How does an antibody grip a surface where oily side chains sit right beside charged ones? This site on an ArsR family transcriptional regulator posed that problem, with phenylalanines, aspartates and arginines mixed along its strands and loops. Covering nonpolar groups is usually favorable, but burying a charge without a partner is costly.

Target sequence: MSASEPLRQETNERGTWDDVRDLPPSAKLVAKVLEYNDTMTQQQLADETLLPSRTVRYALNRLDEENVIDSRFSFSDARKRLYSLDIQS

Starting antibody Fv: VH: QVQLVQSGAEVKKPGASVKVSCKASGYTFTDNDYHWVRQAPGQGLEWMGRINAETGRAKYAPRLQDRVTMTRDTSTSTVYMELSSLRSEDTAVYYCARIDVGEEGVMAYWGQGTTVTVSS VL: DVVMTQSPLSLPVTLGQPASISCKSSQSLFSSKLGNMLNWFQQRPGQSPRRLIYEASKRVSGVPDRFSGSGSGTDFTLKISRVEAEDVGVYYCMQDLKRPITFGQGTRLEIK

In silico complex, binder last:
Amino acid sequence: MSASEPLRQETNERGTWDDVRDLPPSAKLVAKVLEYNDTMTQQQLADETLLPSRTVRYALNRLDEENVIDSRFSFSDARKRLYSLDIQS
Amino acid sequence: QVQLVQSGAEVKKPGASVKVSCKASGYTFTDNDYHWVRQAPGQGLEWMGRINAETGRAKYAPRLQDRVTMTRDTSTSTVYMELSSLRSEDTAVYYCARIDVGEEGVMAYWGQGTTVTVSS
Amino acid sequence: DVVMTQSPLSLPVTLGQPASISCKSSQSLFSSKLGNMLNWFQQRPGQSPRRLIYEASKRVSGVPDRFSGSGSGTDFTLKISRVEAEDVGVYYCMQDLKRPITFGQGTRLEIK
């Protein structure tokens, strides 16, 4: 991508399932688990996907680069991050 | 002492834009989300969006997403909300807020509010 | 959007008596992973809102124990066991499960 093309995060444009299609199987799995379970922590994603924590973090970073997830701090414990699907159908 | 201090009151004409600031002090700026919530006179609270102070990434309420922009400046520990194409129904008190783990558990901190009046 | 409906909208109460505020959501706020994602806020006259309750029933530190929250799914209640003069204000429920975050209309508590 050229440096002149706006980043999806800066334009507030949500990604699509087509943007997920070419990602690694771990990112696809994380995206599908989020689709079924709504909002989860990284640890809960590791538990549900049966992936190592470092693999879940990598998958989340890849999904975030495509602007298909939302990350926010927990209202229950501001030290924890929550992840949810934020995808254009 | 944890504080969110907002910029002063604004009077604007329809069609103009307003940019409200919220300066954080007394804690780490980048380890949180900052939310913007507004309250029209005599009305309830409406969530406008949030910005992650570490990444600068914002998410907006769908009803406002075409007119609102949230940004931050880590060097001054300040978040901003800009609302464009102002209408009379945008007259409200605008609050910034964050959630944090304080000495006595989970705390919500709110700025003092910024009154924005849109009148012809 | 998740619609949050409070009742009553106006609640006159005698000092020392209990008060109860209902909040109903148009969608379940229960997450099997996160519990009930419902918050209660208090806004005293002329002040910014203050969070009282999170996860439907957990009291924020420093909030008096006369405040309690209960409920699950779509039906939630805030109770004040004995109303004090400082409790005057508007009370809002808020959900943080779905974007956008949405508030109830508010319940104005007054001393009669």
């Amino acid at each position: 991508m050229s440096a002149s093309e706006p980043l999806r995060q800066e334009t507030n444009e949500r990604g699509t399932w087509d943007d997920v299609r070419d990602l690694p199987p771990s990112a696809k799995l994380v995206a599908k688990v989020l689709e079924y379970n709504d909002t989860m922590t990284q640890q809960q994603l590791a538990d549900e996907t049966l992936l190592p924590s470092r693999t879940v973090r990598y998958a989340l970073n890849r999904l975030d680069e495509e602007n298909v997830i939302d990350s926010r701090f927990s209202f229950s414990d501001a030290r924890k991050r929550l992840y949810s699907l934020d995808i254009q159908s | 002492q944890v504080q969110l201090v907002q910029s002063g009151a604004e009077v604007k004409k329809p069609g103009a834009s307003v940019k409200v600031s919220c300066k954080a002090s007394g804690y780490t700026f980048t380890d949180n989300d900052y939310h913007w919530v507004r309250q029209a006179p005599g009305q309830g609270l409406e969530w406008m969006g949030r910005i992650n102070a570490e990444t600068g990434r914002a998410k907006y309420a769908p009803r406002l997403q075409d007119r609102v922009t949230m940004t931050r400046d880590t060097s001054t520990s300040t978040v901003y909300m800009e609302l464009s194409s102002l209408r009379s129904e945008d007259t409200a008190v605008y609050y910034c807020a964050r959630i944090d783990v304080g000495e006595e558990g989970v705390m919500a901190y709110w700025g003092q509010g910024t009154t924005v009046t849109v009148s012809s | 959007d998740v619609v949050m409906t409070q009742s009553p909208l106006s609640l006159p109460v005698t000092l020392g008596q209990p008060a109860s505020i209902s909040c109903k959501s148009s969608q379940s706020l229960f997450s099997s992973k996160l519990g009930n994602m419902l918050n209660w806020f208090q806004q005293r006259p002329g002040q910014s809102p203050r969070r009282l309750i999170y996860e439907a029933s957990k009291r924020v530190s420093g909030v008096p124990d006369r405040f309690s929250g209960s409920g699950s799914g779509t039906d939630f209640t805030l109770k004040i066991s004995r109303v004090e003069a400082e409790d005057v204000g508007v009370y809002y429920c808020m959900q943080d499960l779905k974007r956008p975050i949405t508030f109830g209309q508010g319940t104005r508590l007054e001393i009669k």

All structures and binding changes here were computed, not measured. Numbering runs sequentially along each chain and follows no antibody convention. A script made each variant from the parent sequence, meaning the best design up to that point.

## Variant 1: Asparagine and leucine

Heavy-chain N52I was paired with light-chain L97S. The asparagine had only grazed target F73, and the leucine had brushed target T39 and R72. Predicted binding was weaker, and neither swap was kept.

The isoleucine made scant contact with target S71 and R81, while the serine's backbone hydrogen-bonded to target R72. The antibody shifted, and heavy-chain E54 lost its salt bridge to target R81 as heavy-chain D33 gained one. The rearrangement may have cost more than it returned.

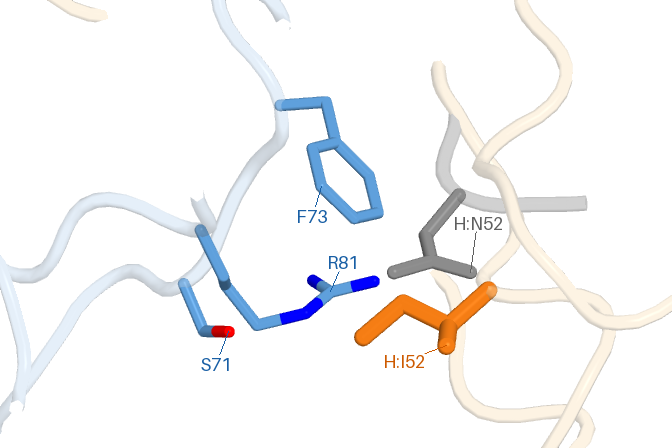
Heavy-chain N52I near target S71, F73 and R81, with the old side chain gray, the new one orange and target residues blue. Each close-up shows one of several predicted models, with close polar atoms joined by dashes; the text counts only contacts that most of the models share.

## Variant 2: A charge reversal

Heavy-chain E104K flipped the charge of a CDR-H3 residue that had no lasting contact with the target. Predicted binding was essentially unchanged, so the parent sequence stayed. The lysine found no steady partner either, which probably explains the indifference.

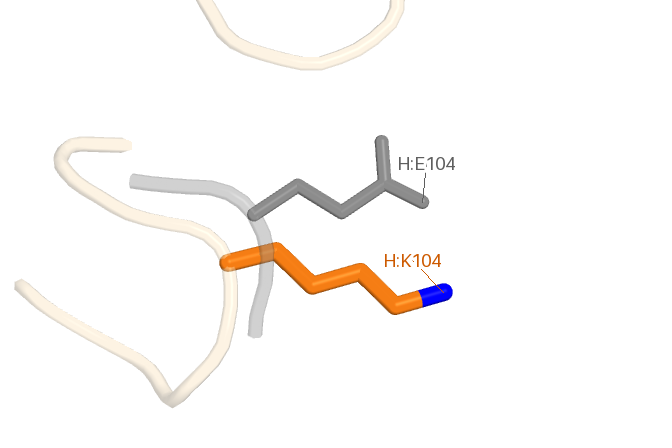
Heavy-chain E104K, with no target residue close enough to draw.

## Variant 3: Rings for charges

Heavy-chain D33Y and R50H came together. The aspartate had rested against target R72 and F73 and hydrogen-bonded to the F73 backbone, while the arginine had formed a salt bridge with target D70 and leaned on R72. Predicted binding became far weaker, and the pair was dropped.

The complex could not be modelled reliably. Removing polar partners for the target's strand was a plausible cause, but the two effects could not be separated.

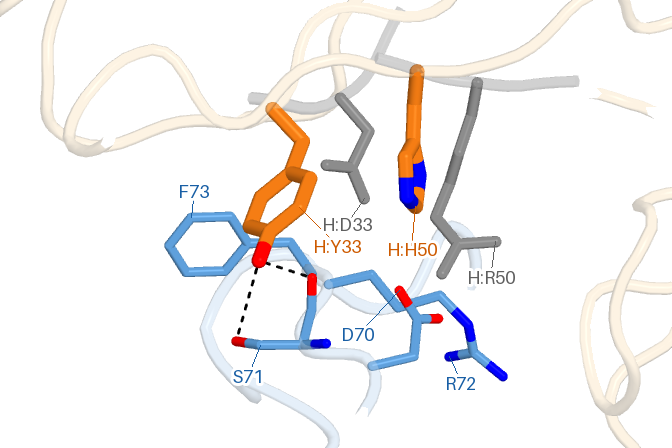
Heavy-chain D33Y and R50H with target D70, S71, R72 and F73.

## Variant 4: Moving a branch

Light-chain L97I reshaped the leucine that skimmed target T39 and R72. This made little difference to predicted binding, and leucine stayed.

The isoleucine hydrogen-bonded to target R72 through its backbone, a bond that needs no particular side chain. Next door, light-chain K98 lost its salt bridge to target D38, so the changes may have offset each other.

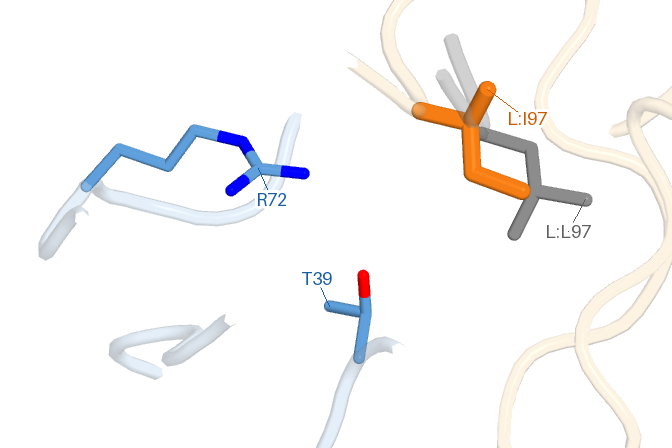
Light-chain L97I beside target T39 and R72.

## Variant 5: Larger nonpolar side chains

Heavy-chain V106I accompanied light-chain M37F. The valine had sat against target S76, and the methionine had only just reached target L82. Predicted binding was stronger, and this became the parent sequence.

The isoleucine touched target D77 as well as S76, and the phenylalanine settled against target T39 and L82. Fuller packing apparently outweighed losses elsewhere, including the salt bridge from heavy-chain E54 to target R81. Neither swap was tested alone, so the credit belonged to the pair.

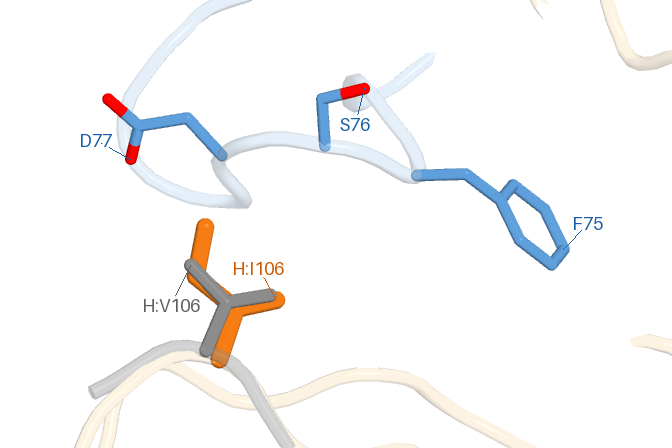
Heavy-chain V106I with target F75, S76 and D77.

## Variant 6: Methionine to tryptophan

Light-chain M94W enlarged one of the side chains surrounding target F75. Predicted binding held about level, and the swap was not retained.

Tryptophan met the same target ring, while contacts elsewhere were both gained and lost. The position seemed to tolerate extra bulk without offering it a new partner.

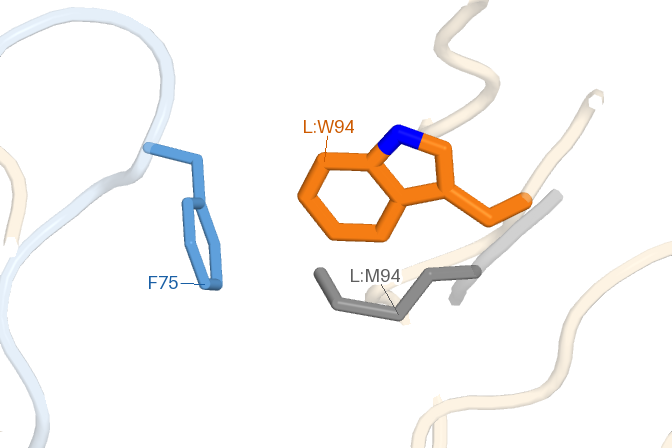
Light-chain M94W next to target F75.

## Variant 7: A ring in CDR-L1

Light-chain L34F replaced a leucine that lay against target T39. The result was stronger predicted binding, and the swap joined the parent sequence.

Phenylalanine spread across target T39, M40, T41 and L82. A broad nonpolar face likely suited this patch of threonine methyl groups, methionine and leucine. Farther away, heavy-chain K59 gained a salt bridge to target D64, though CDR-H3 lost some packing.

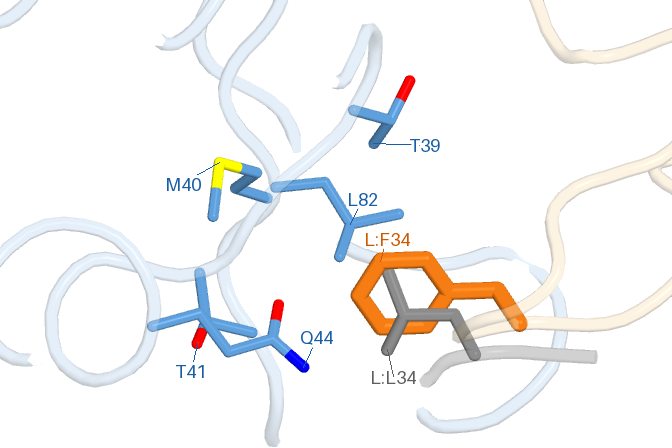
Light-chain L34F among target T39, M40, T41, Q44 and L82.

## Variant 8: Charges in CDR-H3

Heavy-chain V101E was combined with heavy-chain E104K. The valine had made only glancing contact with target A78 and R79, and the old glutamate had no steady partner. Predicted binding strengthened, and both swaps were carried forward.

The new glutamate nestled against target A78 and hydrogen-bonded to its backbone, despite the nearby negative charge of target D77. Heavy-chain I106 also regained contact with that aspartate. The lysine still had no stable contact and had been neutral alone in an earlier parent sequence, making V101E the likelier contributor.

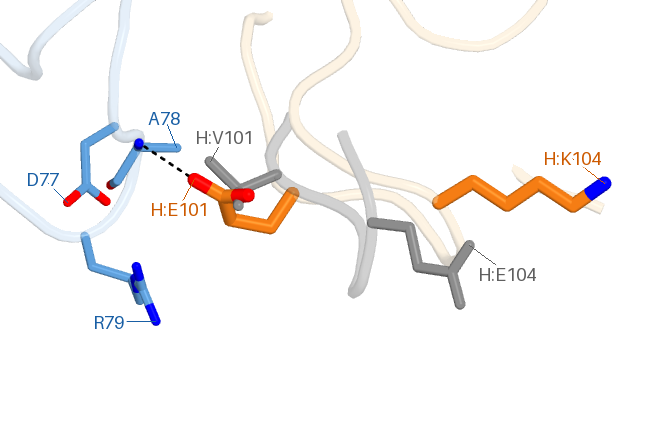
Heavy-chain V101E and E104K with target D77, A78 and R79.

## Variant 9: Polar rings

Heavy-chain D33Y returned, now with light-chain F34H. The aspartate had held target F73 through packing and a bond to its backbone, and the phenylalanine had covered target T39, M40, T41 and L82. Binding was predicted to be much weaker, so both swaps were discarded.

Tyrosine lay along target S71, R72 and F73 but bonded to S71 instead. Histidine bonded to the backbone of target T39 and gave up M40 and T41. The antibody moved, separating heavy-chain H35 from target F75. The new hydrogen bonds apparently could not repay the disturbed fit.

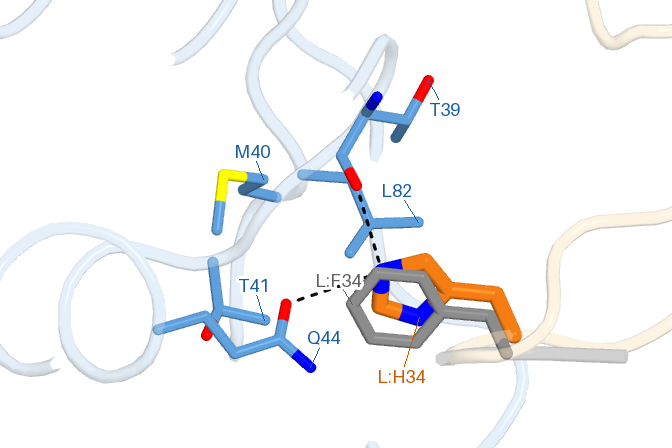
Light-chain F34H with target T39, M40, T41, Q44 and L82.

## Variant 10: Arginine to tyrosine

Light-chain R99Y replaced an arginine that formed a salt bridge with target D86 and hydrogen-bonded to target N12. Its backbone also bonded to target R14, although their positive charges sat close together. This single swap left predicted binding far weaker and was rejected.

Tyrosine rested on target D70 and R72 instead, and several heavy-chain contacts disappeared. The arginine's polar network was probably worth much more than any relief from charge repulsion.

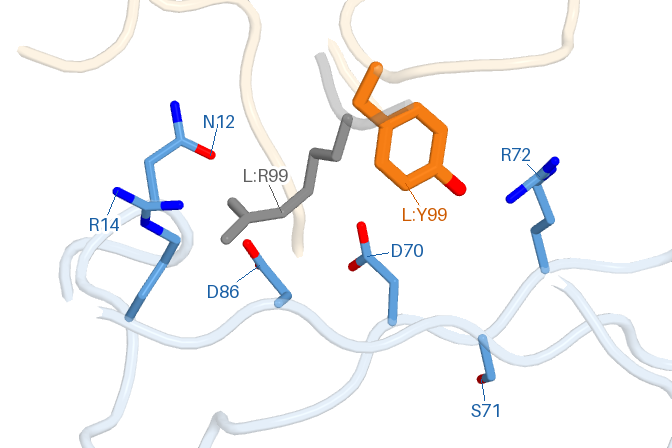
Light-chain R99Y with target N12, R14, D70, S71, R72 and D86.

## Variant 11: Branched side chains

Light-chain F34L and D96I were made together. The phenylalanine had covered the patch around target T39, while the aspartate had touched target F75 and bonded through its own backbone to target R72. Predicted binding weakened sharply, and the parent sequence stood.

No trustworthy arrangement of the complex emerged. Leucine at light-chain 34 had allowed a defined interface earlier, so suspicion fell on D96I or the combination, beyond the cost of losing the ring.

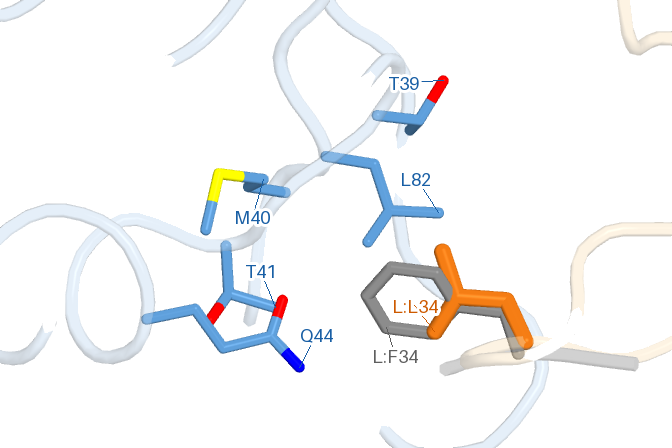
Light-chain F34L with target T39, M40, T41, Q44 and L82.

## Variant 12: Around target S76

Heavy-chain I106R came with light-chain Y54W. The isoleucine had lain along target S76, D77 and A78, and the framework tyrosine had also touched S76. Much weaker predicted binding ruled the pair out.

Arginine bonded to the backbone of target S76 but no longer covered D77 or A78, while tryptophan reached target F75 and S76. Heavy-chain D33 lost its bond to target F73, and heavy-chain H35 left target F75. The bulkier residues may have crowded this loop.

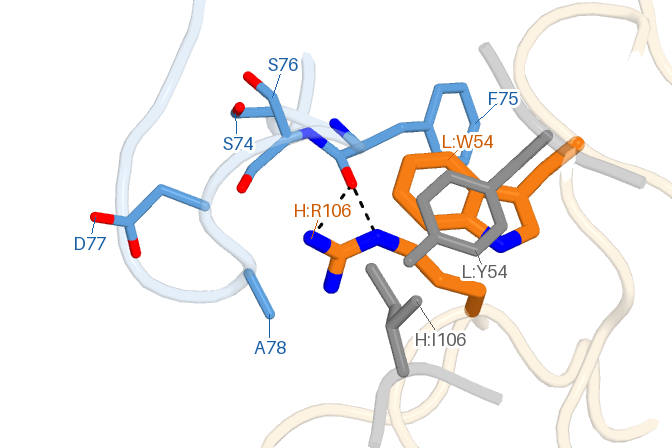
Heavy-chain I106R and light-chain Y54W along target S74 through A78.

## Variant 13: A pair of aspartates

Heavy-chain D100V changed a residue that brushed target A78, and light-chain D96K changed one that contacted target R72 and F75. The prediction was for far weaker binding, and neither swap survived.

Valine had no steady contact, and lysine kept the backbone bond to target R72 but lost F75. The antibody shifted, breaking contacts made by heavy-chain D33, H35 and R50. Together with variant 11, this suggested that light-chain D96 helped maintain the fit, although it was never changed alone.

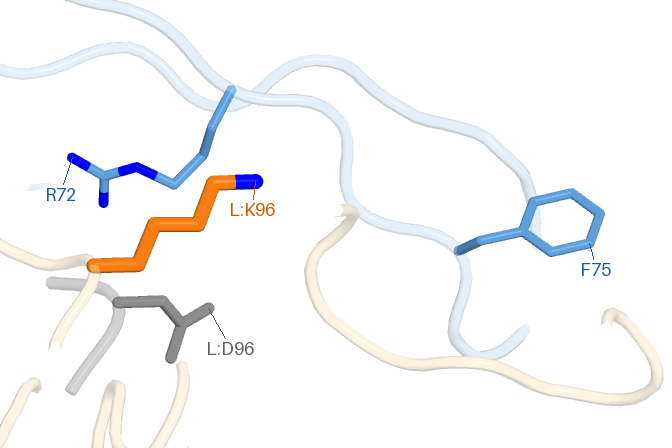
Light-chain D96K beside target R72 and F75.

## Variant 14: One ring for another

Heavy-chain H35F replaced a histidine that pressed against target F75. Predicted binding came out weaker, so histidine remained.

Phenylalanine still touched that ring. Heavy-chain E101 lost its packing against target A78, while heavy-chain D33 gained a salt bridge to target R81. These contacts did not clearly explain the result.

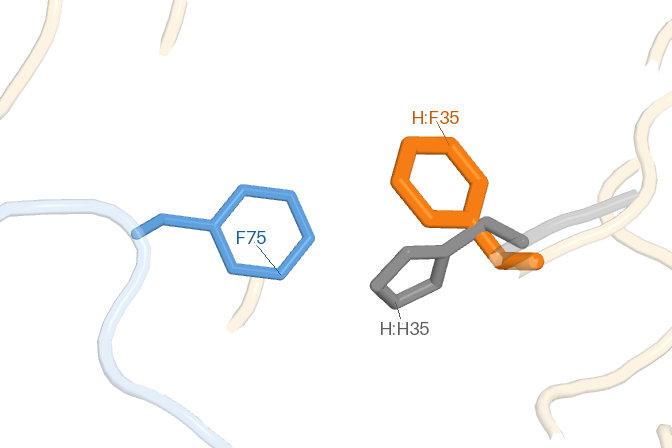
Heavy-chain H35F next to target F75.

## Variant 15: Close chemical relatives

Heavy-chain R50K was paired with light-chain I101L. The arginine had formed a salt bridge with target D70 and lain against R72, and the isoleucine had touched target F75. Predicted binding was much weaker, and the variant was set aside.

Lysine preserved the salt bridge and bonded to the backbone of target S71, but leucine had no lasting contact. In the shifted complex, heavy-chain H35 also lost target F75. Matching charge and greasiness was apparently not enough where shape mattered.

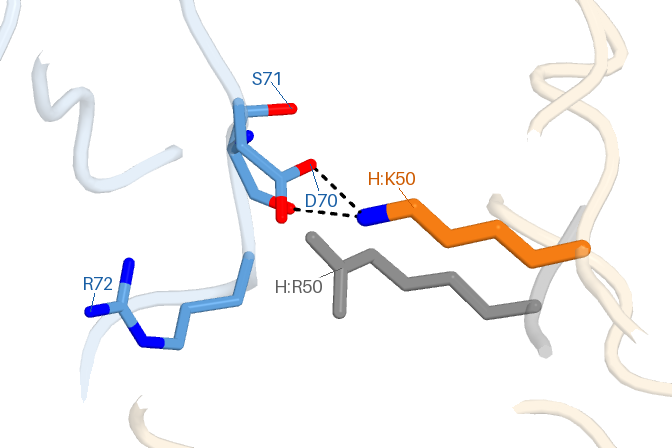
Heavy-chain R50K with target D70, S71 and R72.

## Variant 16: Lysine and phenylalanine

Heavy-chain K59Q accompanied light-chain F37L. The lysine had hydrogen-bonded to the backbone of target I69, and the phenylalanine had rested on target L82. Far weaker predicted binding left the parent sequence in place.

The antibody could not be placed with confidence, so its new contacts were unknown. Losing a positive charge near the target's acidic residues, shrinking a nonpolar contact, or both could have been responsible.

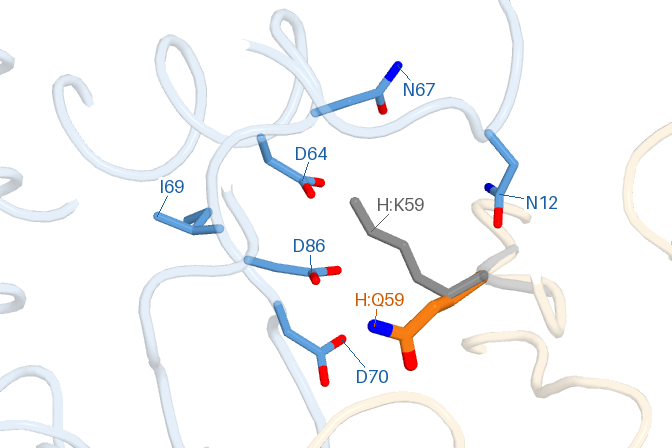
Heavy-chain K59Q, laid onto the parent sequence's pose, with target N12, D64, N67, I69, D70 and D86.

## What the predictions favored

Variant 8 was the best design overall, carrying heavy-chain V101E, E104K and V106I with light-chain L34F and M37F. Its predicted binding was far stronger than the starting antibody's, and its interface was modelled with confidence.

Final sequence: VH: QVQLVQSGAEVKKPGASVKVSCKASGYTFTDNDYHWVRQAPGQGLEWMGRINAETGRAKYAPRLQDRVTMTRDTSTSTVYMELSSLRSEDTAVYYCARIDEGEKGIMAYWGQGTTVTVSS VL: DVVMTQSPLSLPVTLGQPASISCKSSQSLFSSKFGNFLNWFQQRPGQSPRRLIYEASKRVSGVPDRFSGSGSGTDFTLKISRVEAEDVGVYYCMQDLKRPITFGQGTRLEIK

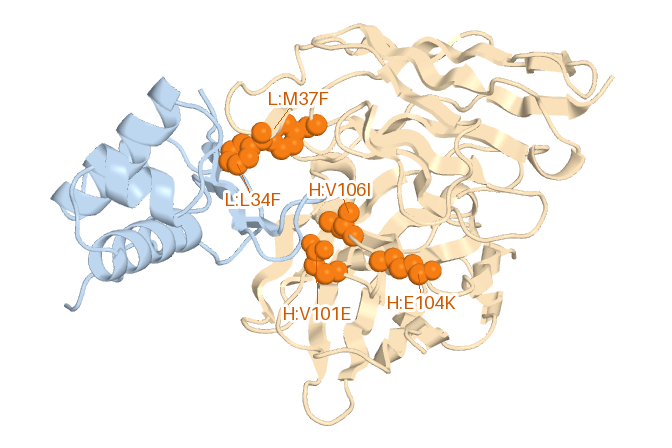
The final complex, with the target pale blue, the antibody pale orange and side chains that differ from the start as orange spheres.

The predictions favored a closely fitted pocket for target F75, built from heavy-chain H35 and I99 and light-chain M94, D96 and I101. Histidine was preferred to phenylalanine at heavy-chain 35, whereas light-chain 94 also accepted tryptophan. The patch around target T39 and L82 favored a nonpolar ring at light-chain 34. Light-chain F37 on that patch and heavy-chain I106 along the target's S76 loop helped as a pair.

Around this packing, the favored design supplied specific polar partners. The clearest case was arginine at light-chain 99, facing target D86 and N12. Evidence from paired swaps also supported heavy-chain R50 for target D70, and heavy-chain D33, K59 and E101 for the target backbone at F73, I69 and A78, respectively.

The predictions argued against trading those polar partners for rings, crowding the target's S76 loop, or assuming that a chemically similar residue would fit. A new hydrogen bond was a poor bargain when the variant also loosened the pocket around target F75.